# Designing a minibinder against a WecB/TagA/CpsF glycosyltransferase

The target is a WecB/TagA/CpsF family glycosyltransferase from Actinomycetes, possibly a single domain of the protein.

Target sequence: MQIPERVELGGLPFDRADLRSAAEYVVALAGSSQGGIVVPSNVATSRHMRNLGVPGLLERASFWPIDGVPLTWLLRVAGLGGFARVAGTDLMNEVVQRANERGVPVAIIGAAADLAVEHYRSLGMANVGGGDLPFAPEGSALLIDAASELLETDEVGICFVCLGFPKQEALALALRDRYPTWVFVGAGPGHR

Starting binder, 63 residues: MRRFSDDDSDPELIELEKILREHLPPGDVDEIREEVEEFRRQFSSSEARFLLALAREIVRDRR

The target's site is mostly helical. One stretch carries Val43, Ala44, Ser46, Arg47 and Arg50, and another carries Val69, Pro70, Leu71, Trp73, Leu74, Arg76, Val77 and Ala78. Leu9, Gly10 and Leu12 complete it.

All structures and binding changes here are computed predictions, not observations. Substitutions are always in the binder, and each design is compared with the parent sequence, the best one so far.

## Design 1

Binder Leu16 (helix 2) grazes target Leu74, Glu31 (helix 3) grazes target Arg76, and Leu54 (helix 4) rests on target Leu74. Suppose Leu16Trp/Glu31Trp/Leu54Lys is introduced. What happens to binding?

Result: It probably weakens greatly, and the model finds no reliable pose. A charged lysine may suit the nonpolar Leu74 poorly, but either bulky tryptophan could also be responsible.

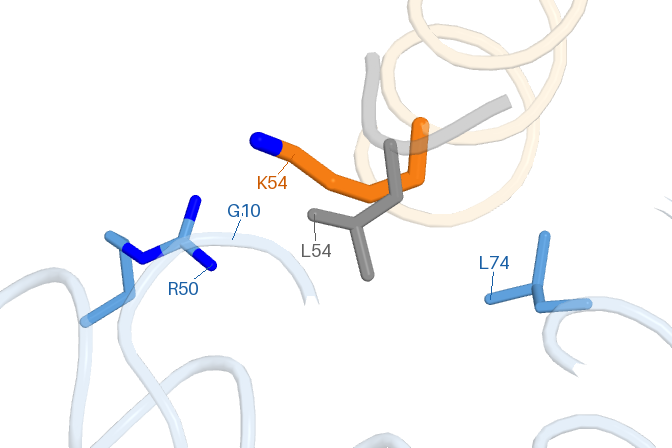
Leu54Lys with target Gly10, Arg50 and Leu74; close-ups show the old side chain gray, the new one orange and target residues blue. In every panel, a dashed line is a polar contact in that particular model; the text goes by what most predictions agree on, which may be fewer bonds.

## Design 2

Binder Glu35 (helix 3) lies against target Trp73 and hydrogen-bonds to it. In helix 4, Phe50 spans target Val43, Ser46, Arg47 and Arg50, while Ala55 brushes target Leu74. Does Glu35His/Phe50Leu/Ala55Leu reduce affinity?

Result: Yes, predicted affinity falls sharply. His35 loses the hydrogen bond, and Leu50 keeps only target Arg47. Leu55 gains target Leu74 and Val77, which perhaps cannot make up for the lost ring.

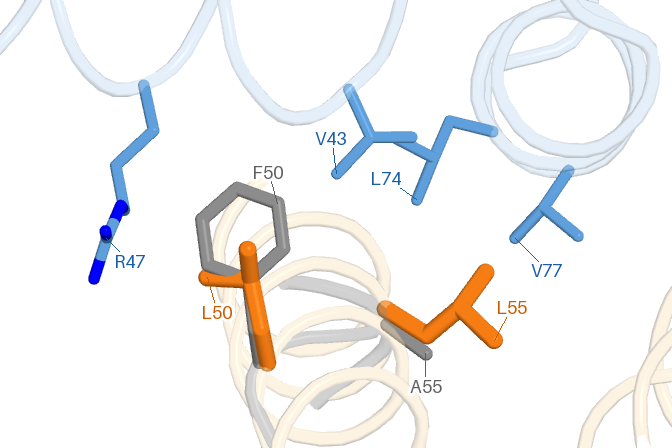
Phe50Leu/Ala55Leu with target Val43, Arg47, Leu74 and Val77, the old binder laid onto the new pose.

## Design 3

Binder Ile58 (helix 4) nestles among target Leu9, Leu74, Val77 and Ala78. It changes along with Glu35 and Phe50. Is Glu35Leu/Phe50Ser/Ile58Met a weaker or stronger partner?

Result: Much weaker, the model suggests, with no dependable pose. Serine is probably too small and polar to cover the surface under Phe50, though its effect is not isolated.

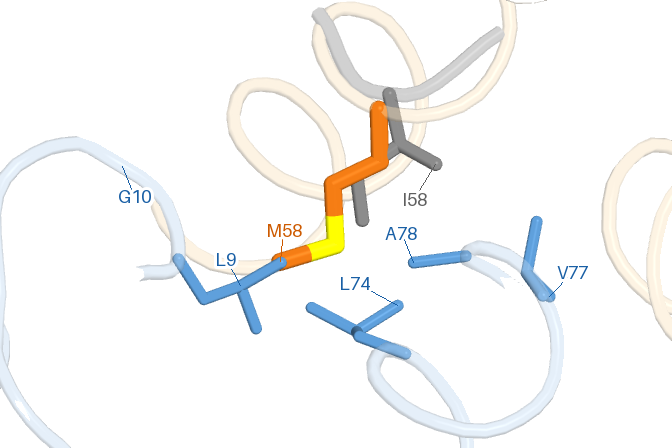
Ile58Met with target Leu9, Leu74, Val77 and Ala78, the variant laid onto the earlier pose.

## Design 4

Binder Leu20 (helix 2) touches target Trp73. Arg62 (helix 4) meets target Val77 and Ala78, hydrogen-bonding to the Val77 backbone. Suppose Leu20Trp/Phe50Ile/Arg62Gln is made. How does binding respond?

Result: It is expected to weaken greatly. Trp20 adds target Val77, but Gln62 loses the hydrogen bond, and Ile50 trades target Ser46 and Arg50 for Ala44. Either loss could contribute.

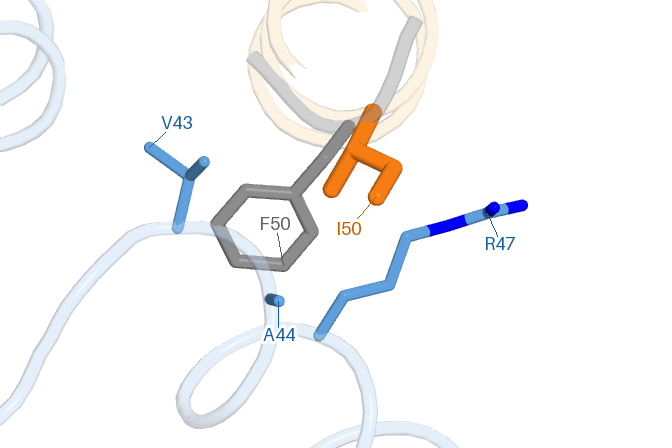
Phe50Ile with target Val43, Ala44 and Arg47, the old binder laid onto the new pose.

## Design 5

Binder Glu35, the hydrogen-bond partner of target Trp73, now changes alone. Does Glu35Leu reduce affinity?

Result: No, predicted affinity stays about the same, and the parent sequence is kept. Leu35 still lies against the indole ring, so nonpolar contact seems able to replace the hydrogen bond.

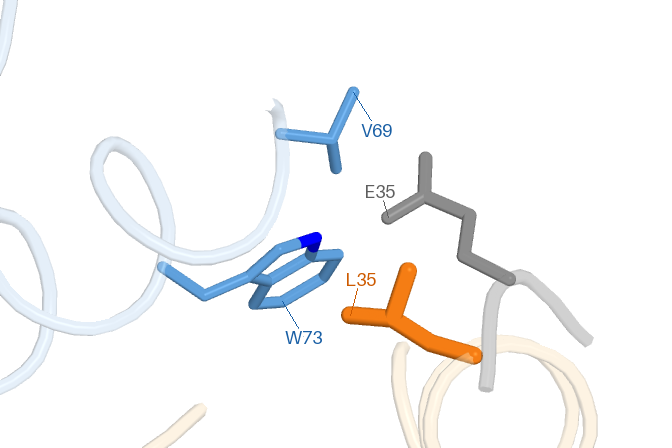
Glu35Leu with target Val69 and Trp73.

## Design 6

Binder Phe43, in a loop, rests on target Pro70, and Glu47 (helix 4) touches target Val43. Ile58 occupies its nonpolar patch. Is Phe43Ala/Glu47Asp/Ile58Tyr a weaker or stronger partner?

Result: Weaker, by prediction. Asp47 gains a salt bridge to target Arg47, and Tyr58 a hydrogen bond to the target Ala78 backbone. However, Ala43 loses contact and Tyr58 leaves target Leu74 and Val77. The lost packing may outweigh the polar gains.

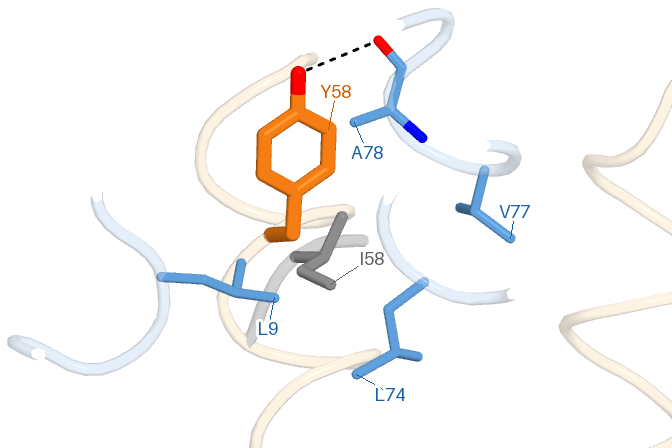
Ile58Tyr with target Leu9, Leu74, Val77 and Ala78.

## Design 7

Binder Ile32 (helix 3) contacts target Trp73, and Leu51 (helix 4) contacts target Pro70 and Leu74. Suppose they change along with Ile58, giving Ile32Phe/Leu51Met/Ile58Met. What follows?

Result: Binding likely becomes much weaker. All three positions keep their partners, although binder Leu20 and the Glu35 hydrogen bond both lose target Trp73. The contacts do not readily explain so large a drop.

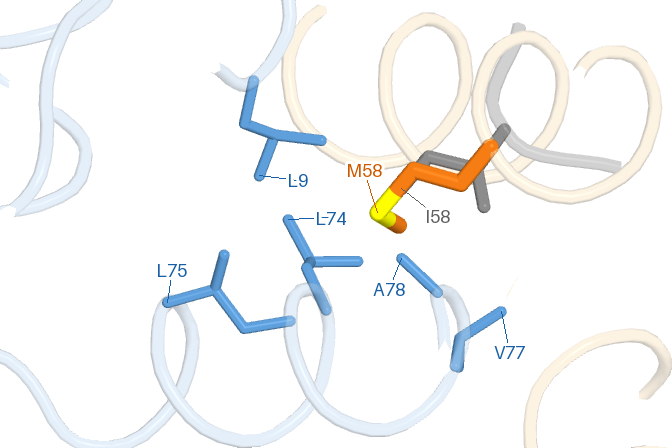
Ile58Met with target Leu9, Leu74, Val77 and Ala78.

## Design 8

Binder Phe39 (helix 3) has no consistent contact with the target. Does Phe39Trp reduce affinity?

Result: No, computed affinity hardly moves, and the parent sequence stays. The larger ring reaches target Trp73, but binder Glu35 loses its hydrogen bond there, so the effects may cancel.

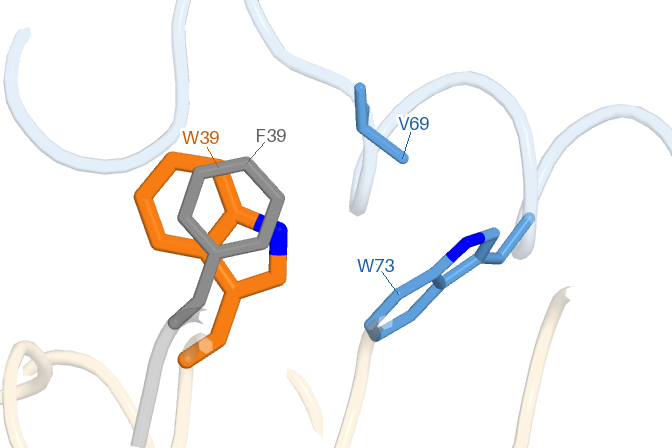
Phe39Trp with target Val69 and Trp73.

## Design 9

Binder Asp28 (helix 3) forms a salt bridge with target Arg76, and binder Ser46 (helix 4) touches target Arg47. Glu35 also changes. Is Asp28Asn/Glu35Ile/Ser46His a weaker or stronger partner?

Result: Weaker, the model indicates. Ile35 and His46 stay against their partners, but neutral Asn28 loses contact. Giving up the salt bridge with nothing in return may contribute.

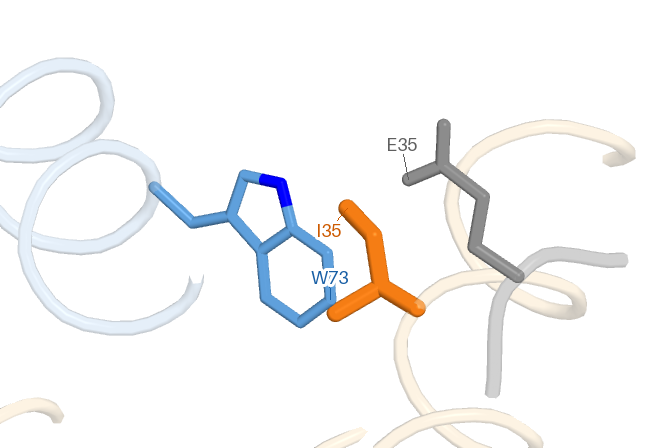
Glu35Ile with target Trp73, the old binder laid onto the new pose.

## Design 10

Binder Leu24, in a loop, lies across target Arg76 and Val77. Glu35 and Leu54 face target Trp73 and Leu74, respectively. Suppose Leu24Tyr/Glu35Ile/Leu54Met is introduced. What happens?

Result: Binding probably weakens. Met54 extends to target Leu9 and Gly10, and Tyr24 meets target Trp73 and hydrogen-bonds to Arg76. Yet binder residues 23 and 24 both leave target Val77, which may cost more.

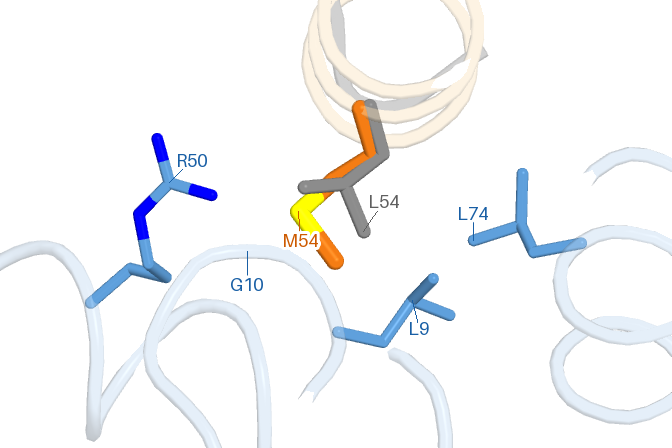
Leu54Met with target Leu9, Gly10, Arg50 and Leu74.

## Design 11

Binder Leu24, against target Arg76 and Val77, now changes alone. Does Leu24Arg reduce affinity?

Result: Yes, predicted affinity drops. Arg24 loses target Val77 and only skims Arg76. It likely gives up nonpolar packing while bringing like charges together.

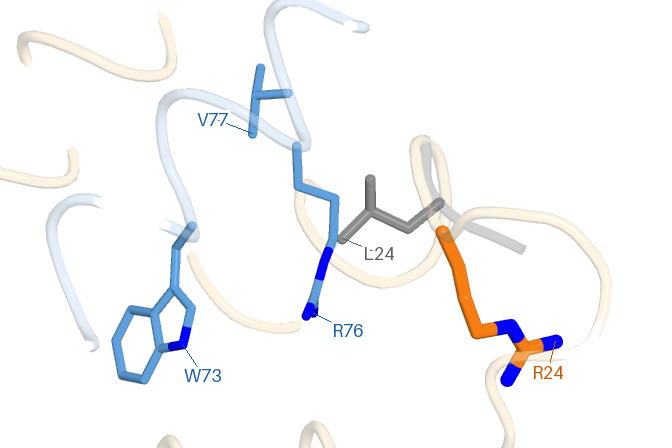
Leu24Arg with target Trp73, Arg76 and Val77.

## Design 12

Binder Phe43 sits in its loop against target Pro70. Is Phe43Tyr a weaker or stronger partner?

Result: Stronger, by prediction, and it becomes the parent sequence. Tyr43 keeps target Pro70 and adds Val43, while binder Glu31 gains a salt bridge to target Arg76. The ring may sit better, but no hydrogen bond from its hydroxyl to the target appears.

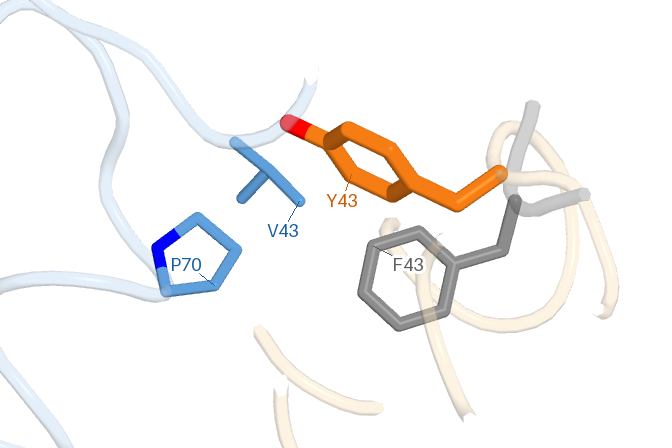
Phe43Tyr with target Val43 and Pro70.

## Design 13

Binder Glu57 (helix 4) forms a salt bridge with target Arg50. Leu16 grazes target Leu74, and Leu24 covers target Arg76 and Val77. Suppose Leu16Phe/Leu24His/Glu57Leu is made. How does binding respond?

Result: It likely weakens greatly. Phe16 reaches target Trp73, and His24 hydrogen-bonds to target Arg76 but leaves Val77. Leu57 cannot form the salt bridge. Both losses are plausible causes.

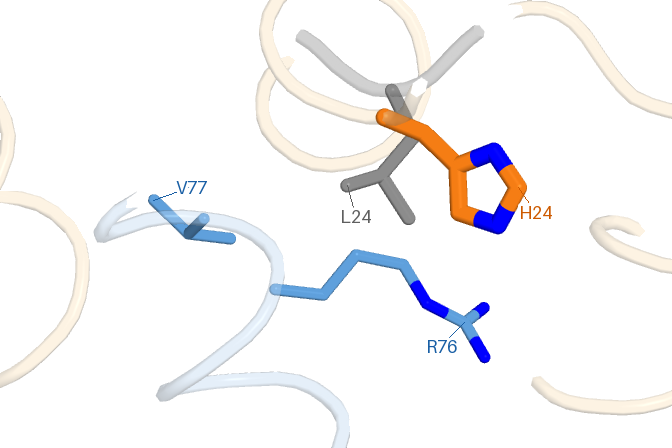
Leu24His with target Arg76 and Val77.

## Design 14

In the current parent sequence, Asp28 only brushes target Arg76. Glu35 contacts target Val69 and hydrogen-bonds to Trp73, while Phe39 touches target Pro70 and Trp73. Does Asp28Leu/Glu35Leu/Phe39Trp reduce affinity?

Result: No, predicted affinity rises, and this becomes the parent sequence. All three new side chains meet target Trp73, and Trp39 also covers Val69 and Pro70. Helix 3 seems to give the indole a nonpolar surround. Glu35Leu and Phe39Trp were each neutral in the earlier background, so the gain could come from Leu28 or from the combination.

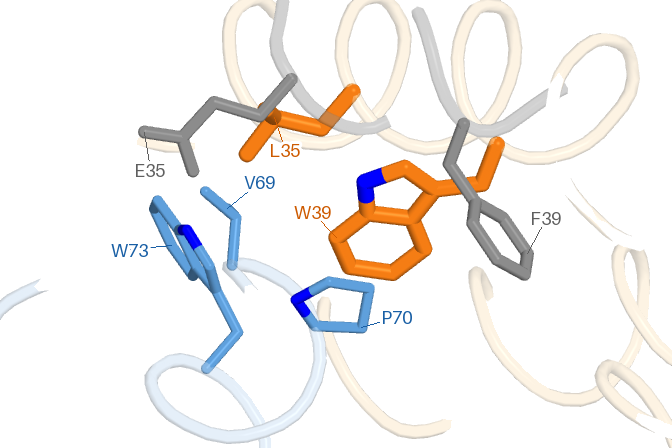
Glu35Leu/Phe39Trp with target Val69, Pro70 and Trp73.

## Design 15

Binder Ser46 now hydrogen-bonds to target Arg47. Is Ser46Asn a weaker or stronger partner?

Result: Much weaker, the model predicts. Asn46 touches target Arg47 without the hydrogen bond. In this background, the short hydroxyl side chain may be better placed than an amide.

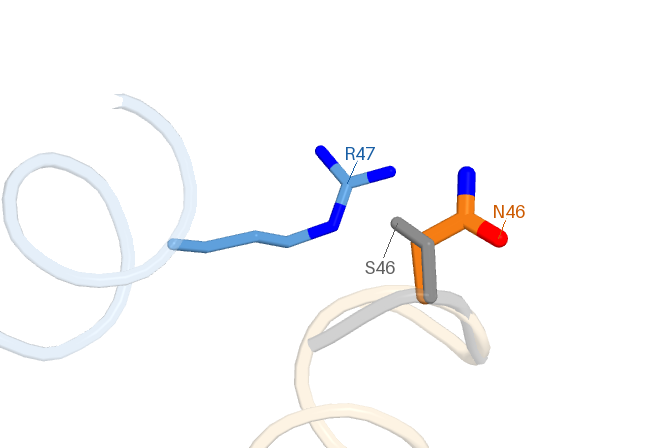
Ser46Asn with target Arg47.

## Design 16

Binder Ser9 (helix 1) has no regular target contact, Leu20 only skims target Trp73 and Val77, and Ser46 bonds to target Arg47. Suppose Ser9Ala/Leu20Phe/Ser46Asn is introduced. What happens?

Result: Binding probably changes little, and the parent sequence is retained. Asn46 again lacks the hydrogen bond, but Phe20 settles against target Trp73, Leu74 and Val77. That packing may offset the loss, although an indirect effect of Ala9 cannot be excluded.

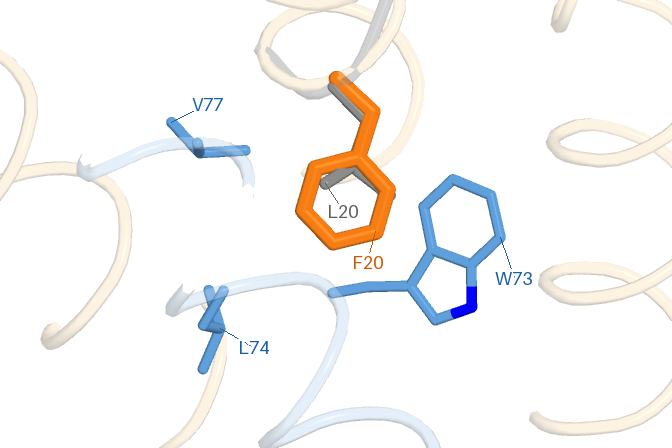
Leu20Phe with target Trp73, Leu74 and Val77.

## What this target wants

The best is design 14, which carries Asp28Leu/Glu35Leu/Phe39Trp/Phe43Tyr. It has a confidently modelled interface and is predicted to bind far better than the starting binder.

Final sequence: MRRFSDDDSDPELIELEKILREHLPPGLVDEIRELVEEWRRQYSSSEARFLLALAREIVRDRR

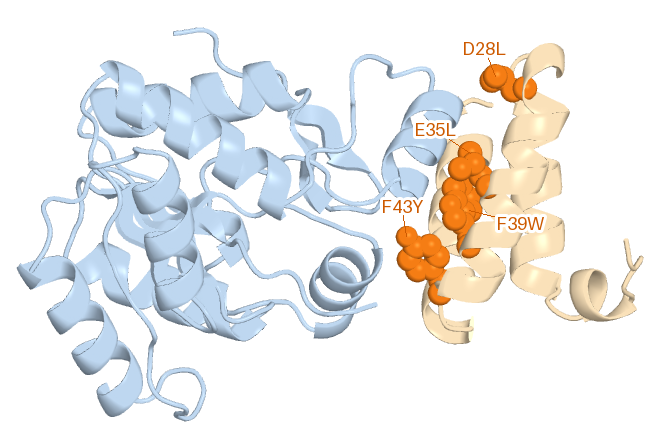
The final complex, with the target pale blue, the binder pale orange and side chains that differ from the start as orange spheres.

The predictions favor nonpolar side chains around target Trp73, supplied by binder Leu24, Leu28, Leu35 and Trp39, and tyrosine at binder position 43 against target Val43 and Pro70. Phenylalanine at position 20 is promising but untested alone.

On helix 4, they favor keeping aromatic Phe50 across target Val43, Ser46, Arg47 and Arg50, with aliphatic Leu51, Leu54 and Ile58 along the surface from target Pro70 to Ala78. Every design replacing Phe50 or Ile58 fares worse, though always with other substitutions present. The polar links worth keeping are binder Ser46 to target Arg47, Glu57 to target Arg50, and Arg62 to the target Val77 backbone.

The clearest things to avoid, according to the predictions, are arginine at binder position 24 and an uncompensated Ser46Asn. Trading nonpolar packing for new polar contacts also tends to accompany weaker predicted binding.